The target is the flagellar protein FliS from Clostridiaceae.

Target sequence: MESGNNIKNAEYIDKIDIVQKYIEKAWKSFILCEFDSGMKYFGNIMAGLDEIITCIANINNKLKLNININYMLEILQKLEKSITIKDYVYSADLLKYEIDPILRKWKELLA

Starting binder sequence: SDEPLTPEQREILERFAGLGALLSDRQRERFREAQEERRRYVRENPDEVAASYAALGDDEAAREIYDFVARN

Modelled complex:
């Protein structure tokens, strides 16, 4: 296997995989009405997305991939608001149906 | 530029990443209230709740709702 770029991409893909795992756990907790548990997983999601988005933005700039970072950030603003108003079902839906698909597309770009 | 995110983008991301530190123990009582209200709603309206997930194309989620009602 090629070294260098494949190792970096594998590291980024692994980071995305970890966040997707926490998204599934948070989503399941929220839809099964375990909001306290869901918020614990949400903490891991926040930290992971901060790191991933920073990495993706850097790659996007260097390789000119034309990734729409603002689209993800707009969803994060909706998510911040939904948590603030305690709409945890909507929060779970944003994670599962809007954020997770974007992460899947980003993994495909890194493959 | 050297910075991958604009100052505006960084601010959005930093606010989001900081939410966990701001969600205090005081909100735990509110979690319990929302939890019980949602549990009651799901128990009383399982078809409606499951249908909303089925409409999103997520049959597994719809199944999880019925499993939840059967357990509770």
């Amino acid at each position: 296997m090629e070294s260098g770029n494949n190792i970096k991409n594998a590291e980024y893909i692994d980071k995305i995989d970890i966040v997707q795992k926490y998204i599934e756990k948070a989503w399941k907790s929220f839809i099964l009405c375990e909001f306290d548990s869901g918020m614990k997983y949400f903490g891991n999601i926040m930290a992971g997305l901060d790191e991933i988005i920073t990495c993706i933005a850097n790659i996007n700039n260097k390789l000119k991939l034309n990734i729409n970072i603002n689209y993800m950030l707009e969803i994060l603003q909706k998510l911040e608001k939904s948590i603030t108003i305690k709409d945890y079902v909507y929060s779970a839906d944003l994670l599962k149906y809007e954020i997770d698909p974007i992460l899947r597309k980003w993994k495909e770009l890194l493959a | 530029s050297d910075e991958p995110l604009t100052p505006e983008q960084r601010e959005i991301l930093e606010r989001f990443a900081g939410l966990g530190a701001l969600l205090s123990d005081r909100q735990r009582e509110r979690f319990r209230e929302a939890q019980e209200e949602r549990r009651r709603y799901v128990r009383e309206n399982p078809d409606e709740v499951a249908a909303s997930y089925a409409a999103l194309g997520d049959d597994e989620a719809a199944r999880e709702i019925y499993d939840f009602v059967a357990r509770n």

All structures and binding effects described here are predicted by computation, not measured in a laboratory.

## Variant 1: R15→Y/D58→Y

The complex bearing R15→Y/D58→Y is likely far looser than the starting one. In the starting binder, R15 forms a salt bridge with target E80, and loop residue D58 hydrogen-bonds to target Y97. The variant has no reliable pose, so the loss of these polar links is only a plausible cause. The starting design remains the current lead.

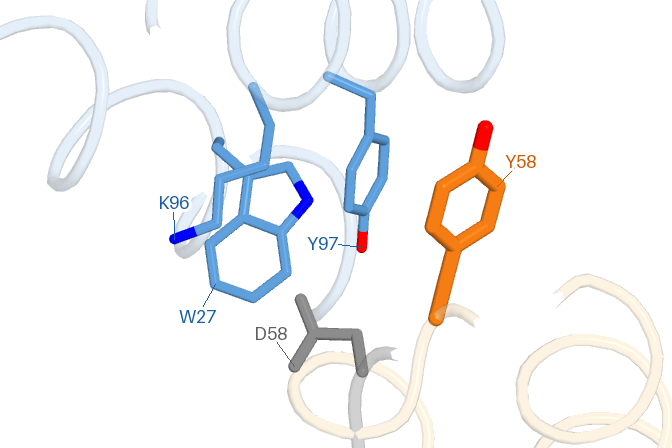
D58→Y is laid onto the starting pose, with the old side chain gray, the new one orange and target W27, K96 and Y97 blue. Here and below, any dashes link polar atoms that lie close in one sampled model; the text goes by what most predictions agree on, which may be fewer bonds.

## Variant 2: F31→I

The F31→I swap is predicted to help binding greatly. On binder helix 2, phenylalanine rests against target M39 and Y88; isoleucine keeps both and adds target F35. The compact, branched side chain probably fits this hydrophobic patch better than a flat ring. This variant becomes the current lead.

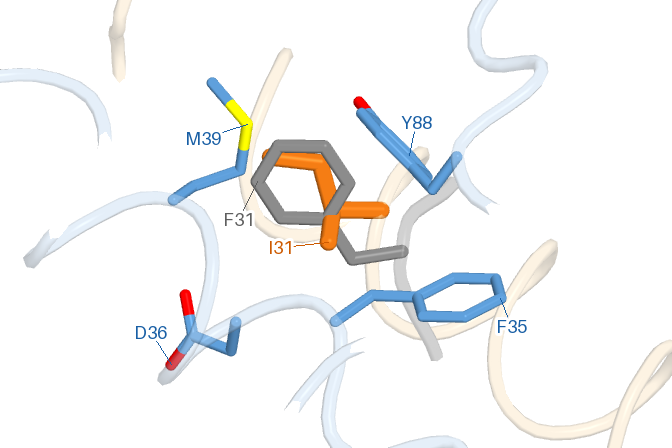
F31→I is shown beside target F35, D36, M39 and Y88.

## Variant 3: P4→I/F16→Q

The expected effect of P4→I/F16→Q is to weaken binding. On binder helix 1, F16 lies among target F42, M46, L49, L76 and L79. Glutamine retains only M46 and L76, though it hydrogen-bonds to the L76 backbone. In the binder's opening loop, I4 trades a backbone hydrogen bond to target N61 for packing. A polar amide in a hydrophobic pocket is the likelier problem, but neither swap is isolated, and neither is kept.

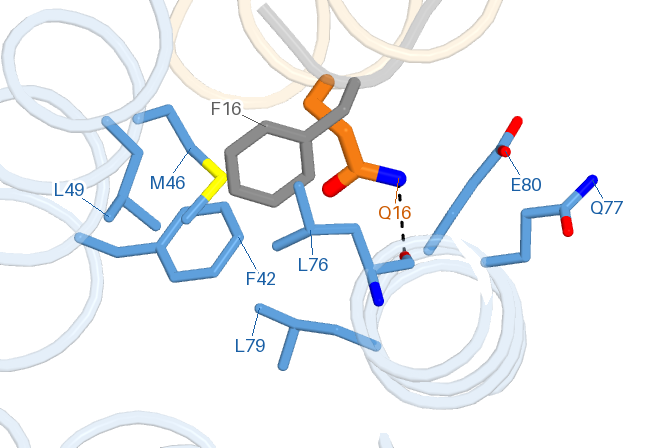
F16→Q is shown among target residues including F42, M46, L49, L76 and L79.

## Variant 4: Y53→V/E64→V

With Y53→V/E64→V, the complex is likely much looser than with the current lead. Y53 on binder helix 3 touches target I31 and Y97, while E64 on helix 4 pairs with target K28. Valine offers neither the ring's reach nor the charge, which may explain the loss, although the variant cannot be placed with confidence. Both swaps are dropped.

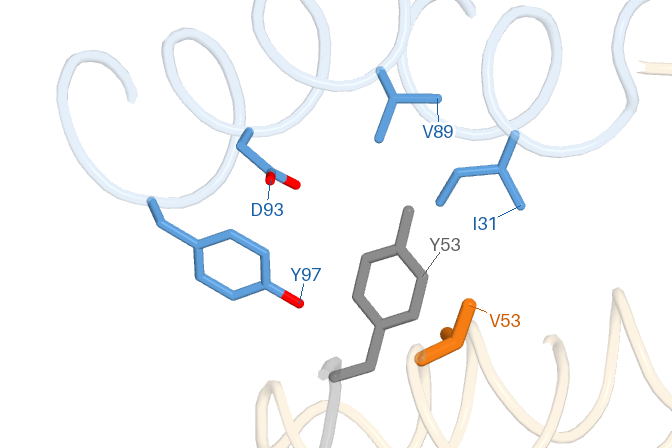
Y53→V is shown with target I31, V89, D93 and Y97.

## Variant 5: A61→M/I65→W

The A61→M/I65→W change is predicted to hurt binding severely. On binder helix 4, A61 sits against target W27, and I65 only grazes target I31. The larger side chains may crowd the interface or disturb the binder's fold, but no dependable pose is available to check either idea. The lead is unchanged.

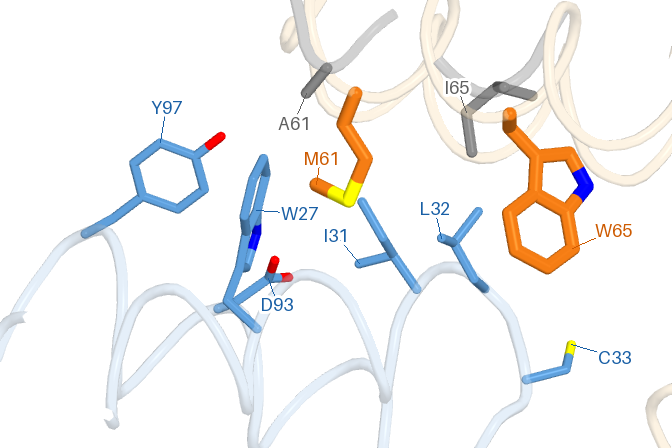
A61→M/I65→W is shown near target W27, I31, L32, C33, D93 and Y97.

## Variant 6: R30→A

R30→A is expected to leave binding about as it is. Both side chains touch target K86 from binder helix 2, suggesting that the long, charged arginine adds little. Elsewhere, binder Q27 gains a hydrogen bond to target Y88, while binder L19 loses target F42. The swap is not kept.

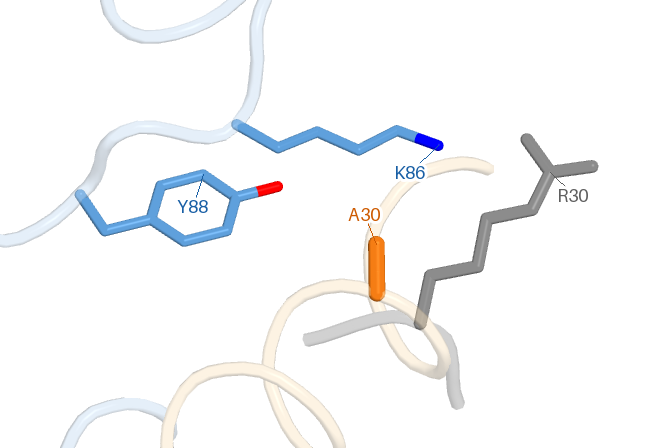
R30→A is shown beside target K86 and Y88.

## Variant 7: F16→I/R38→A

The binder bearing F16→I/R38→A likely forms a far looser complex than the current lead. I16 touches target M46, L76 and E80 but misses F42, L49 and L79, and A38 on binder helix 2 loses target V89. Hydrophobicity without the ring's reach may be insufficient at position 16, though removing R38 could also contribute. Both swaps are discarded.

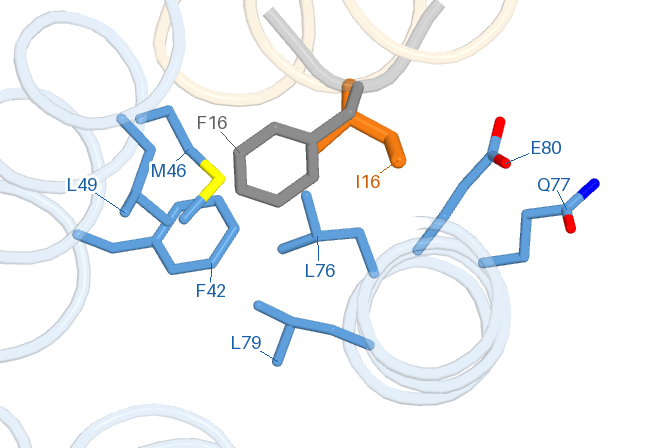
F16→I is shown among target residues including F42, M46, L49, L76, L79 and E80.

## Variant 8: L13→I/R71→G

The L13→I/R71→G change is computed to be roughly neutral for binding. On binder helix 1, isoleucine preserves leucine's contacts with target D50 and I53 and adds L73, so either isomer seems to fit. Binder position 71 has no lasting target contact before or after. The current lead stands.

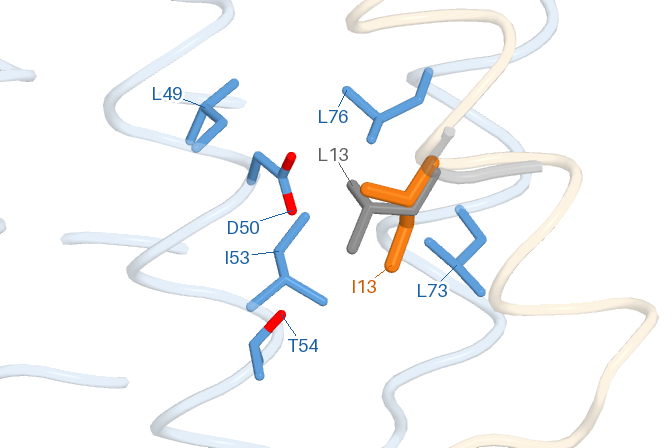
L13→I is shown with target L49, D50, I53, T54, L73 and L76.

## Variant 9: R39→K/F68→W

What R39→K/F68→W does to predicted binding is strengthen it. On binder helix 4, W68 keeps phenylalanine's packing against target L32 and C33 and adds a hydrogen bond to the L32 backbone. On helix 2, K39 still touches target C33 but loses arginine's hydrogen bond to its backbone. The indole NH, a donor that phenylalanine lacks, offers a plausible explanation, although the gain belongs to the pair. Both swaps join F31→I in the current lead.

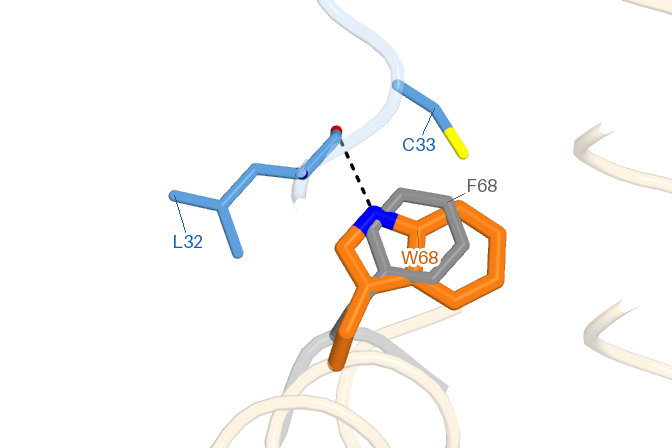
F68→W is shown beside target L32 and C33.

## Variant 10: Y53→K

The complex with Y53→K is likely far looser than with the current lead. Binder Y53 now packs against target D93 and Y97 and hydrogen-bonds to D93. Lysine could in principle pair with that aspartate, yet no trustworthy pose emerges. Together with the earlier valine variant, this suggests that the site depends on tyrosine's ring, its hydroxyl or both. Y53 stays.

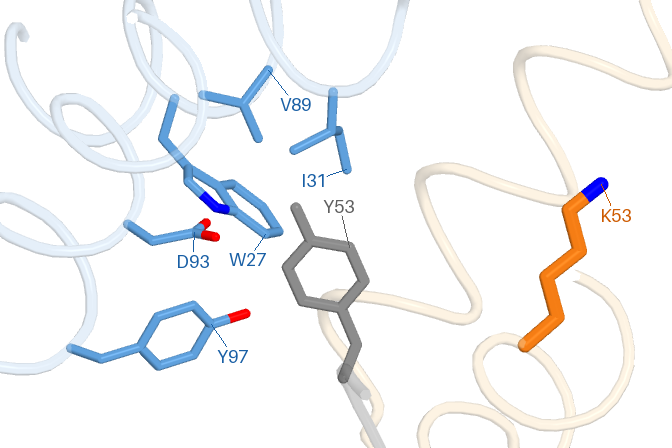
Y53→K is laid onto the lead's pose near target W27, I31, V89, D93 and Y97.

## Variant 11: D2→R/R32→E

The D2→R/R32→E change is predicted to be about neutral. Near the binder's N-terminus, D2 only brushes target K62, and arginine finds no stable partner. On helix 2, E32 replaces a salt bridge to target D36 with neighbouring negative charges. The contacts do not explain why this is tolerated. Neither swap is retained.

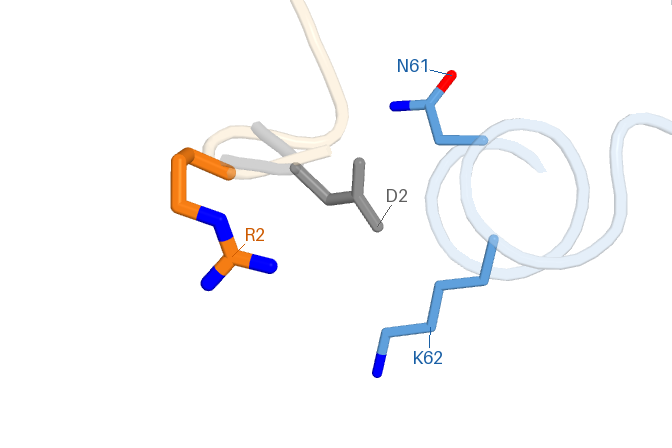
D2→R is shown near target N61 and K62.

## Variant 12: D67→E

D67→E leaves modelled binding essentially as it is. Neither acid makes a persistent target contact from binder helix 4, so an extra methylene presumably matters little. The current lead keeps D67.

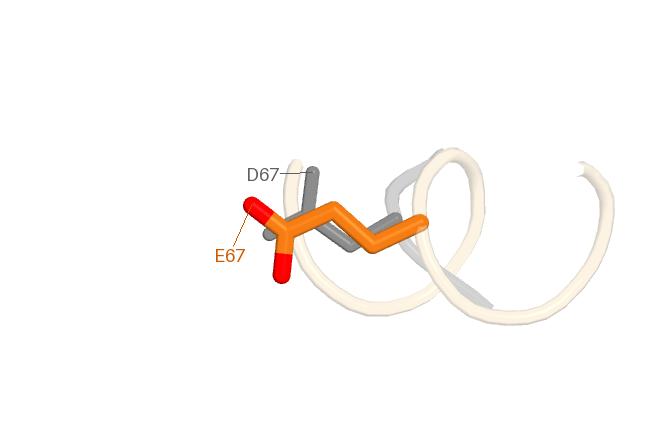
D67→E is shown with no target residue close enough to draw.

## Variant 13: R32→N/W68→S

With R32→N/W68→S, the complex is likely much looser than with the current lead. Binder N32 gives up the salt bridge to target D36. Binder S68 scarcely reaches target L32, losing the backbone hydrogen bond and the contact with target C33. Since variant 11 tolerates losing the same salt bridge, removal of the large ring is the more probable cause. Both swaps are dropped.

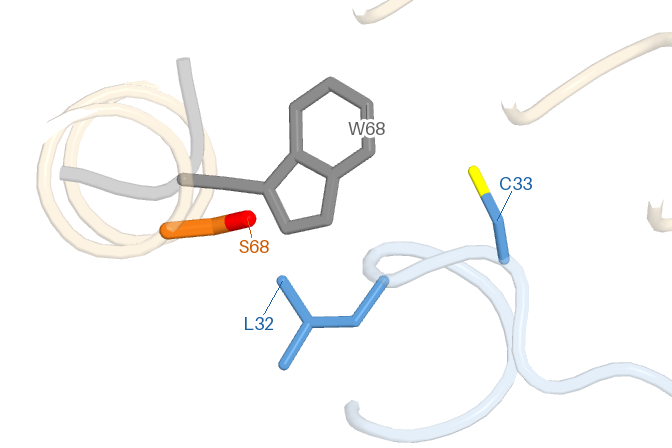
W68→S is shown beside target L32 and C33.

## Variant 14: L23→R/E64→K

The L23→R/E64→K change has little effect on predicted binding. On binder helix 1, R23 largely gives up leucine's packing against target M39 and F42, while K64 on helix 4 turns the salt bridge with target K28 into a like-charge encounter. New contacts from binder F16 and L19 to target F42 may partly compensate. The lead is unchanged.

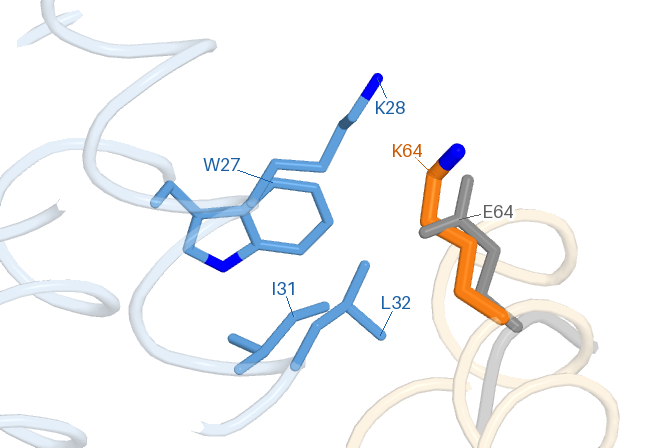
E64→K is shown with target W27, K28, I31 and L32.

## Variant 15: P4→R/Q35→W

The expected effect of P4→R/Q35→W is to weaken binding sharply. On binder helix 2, Q35 touches target C33 and F35 and hydrogen-bonds to the F35 backbone. Tryptophan adds contacts with target F30, E34 and Y88 but forfeits that bond, while binder R4 loses most of proline's packing against target A57 and N58. Either loss may outweigh the wider contact, and neither swap is kept.

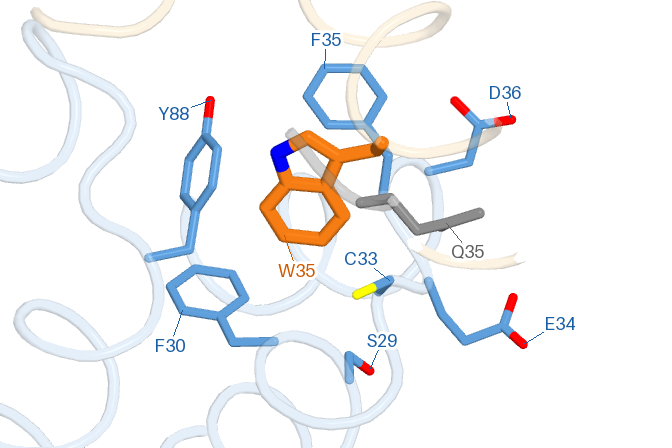
Q35→W is shown among target residues including F30, C33, E34, F35 and Y88.

## Variant 16: P4→D

The complex bearing P4→D is likely about as tight as with the current lead. Aspartate preserves the loop's packing against target A57 and N58 and adds hydrogen bonds to N58 and N61. Such bonds may merely replace ones made with water. Proline stays.

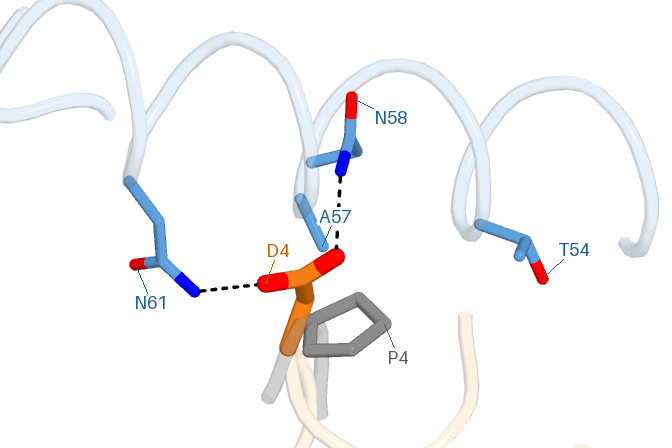
P4→D is shown near target T54, A57, N58 and N61.

## Variant 17: L56→V

The L56→V swap is computed to be about neutral for binding. Both side chains reach target Y97 from binder helix 3, so the shorter one appears sufficient. Binder Y53 loses its hydrogen bond to target D93, perhaps offset by new packing from binder F16 and L19. The current lead keeps leucine.

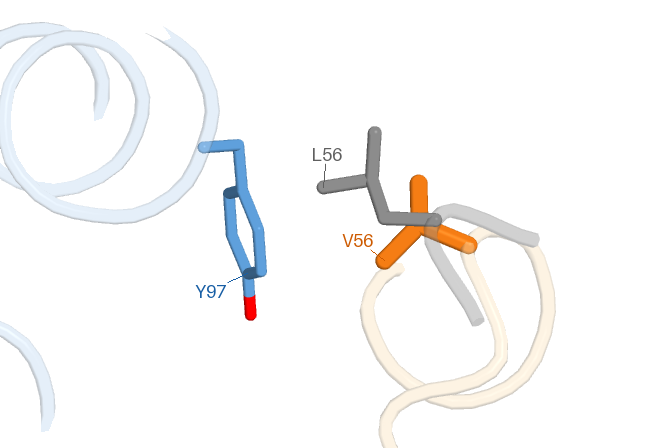
L56→V is shown beside target Y97.

## Variant 18: A61→L

A61→L is expected to leave binding much as it is. On binder helix 4, alanine touches target W27, and leucine extends to I31 and L32 as well. There appears to be room here but no net reward for filling it, which hints that I65→W is the more disruptive swap in variant 5. Leucine is not adopted.

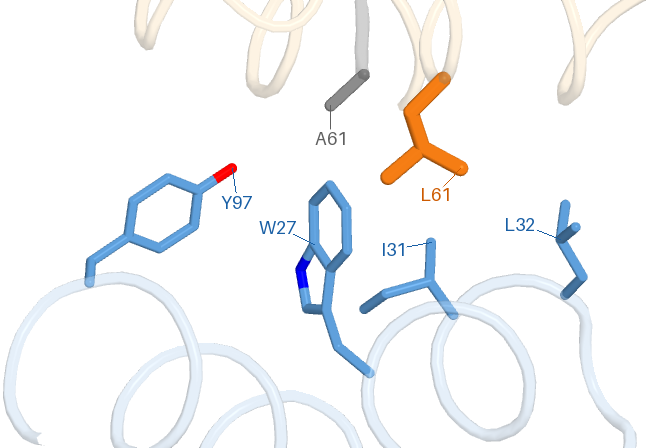
A61→L is shown with target W27, I31, L32 and Y97.

## What FliS wants from a binder

The best design is variant 9, which carries F31→I/R39→K/F68→W and is predicted to bind far more strongly than the starting binder.

Final binder sequence: SDEPLTPEQREILERFAGLGALLSDRQRERIREAQEERKRYVRENPDEVAASYAALGDDEAAREIYDWVARN

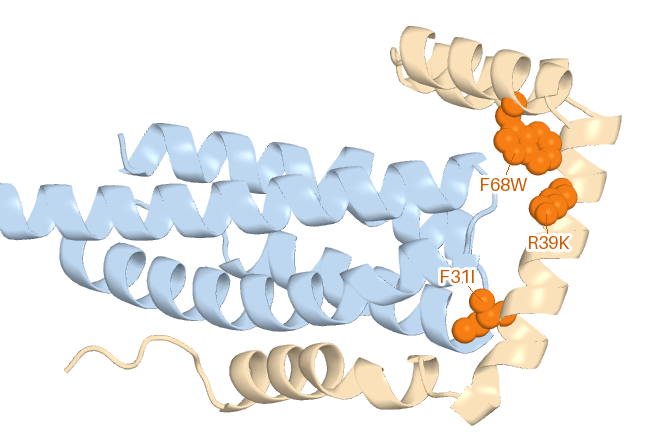
The final complex shows the target in pale blue and the binder in pale orange, with the side chains changed by F31→I/R39→K/F68→W as orange spheres.

The predictions favor hydrophobic side chains matched in shape to their sites. Single swaps give the clearest evidence: branched I31 against target F35, M39 and Y88, and tyrosine at binder position 53 against target D93 and Y97. Paired swaps suggest keeping the ring of binder F16 in the pocket around target M46 and L76, and a large aromatic donor, W68, at target L32, with K39 as its companion swap. They also support retaining binder Q35, which hydrogen-bonds to the target backbone. Binder R15, R38 and D58 are prudent to keep, though their individual contributions are unresolved.

The modelled interface tolerates the tested charge reversals at binder positions 32 and 64, and gains nothing evident from extra hydrogen bonds at 4 or extra packing at 61. The predictions argue against replacing the aromatic residues at 16, 53 and 68 with smaller or charged ones and, less certainly, against introducing tryptophan at 35 or 65.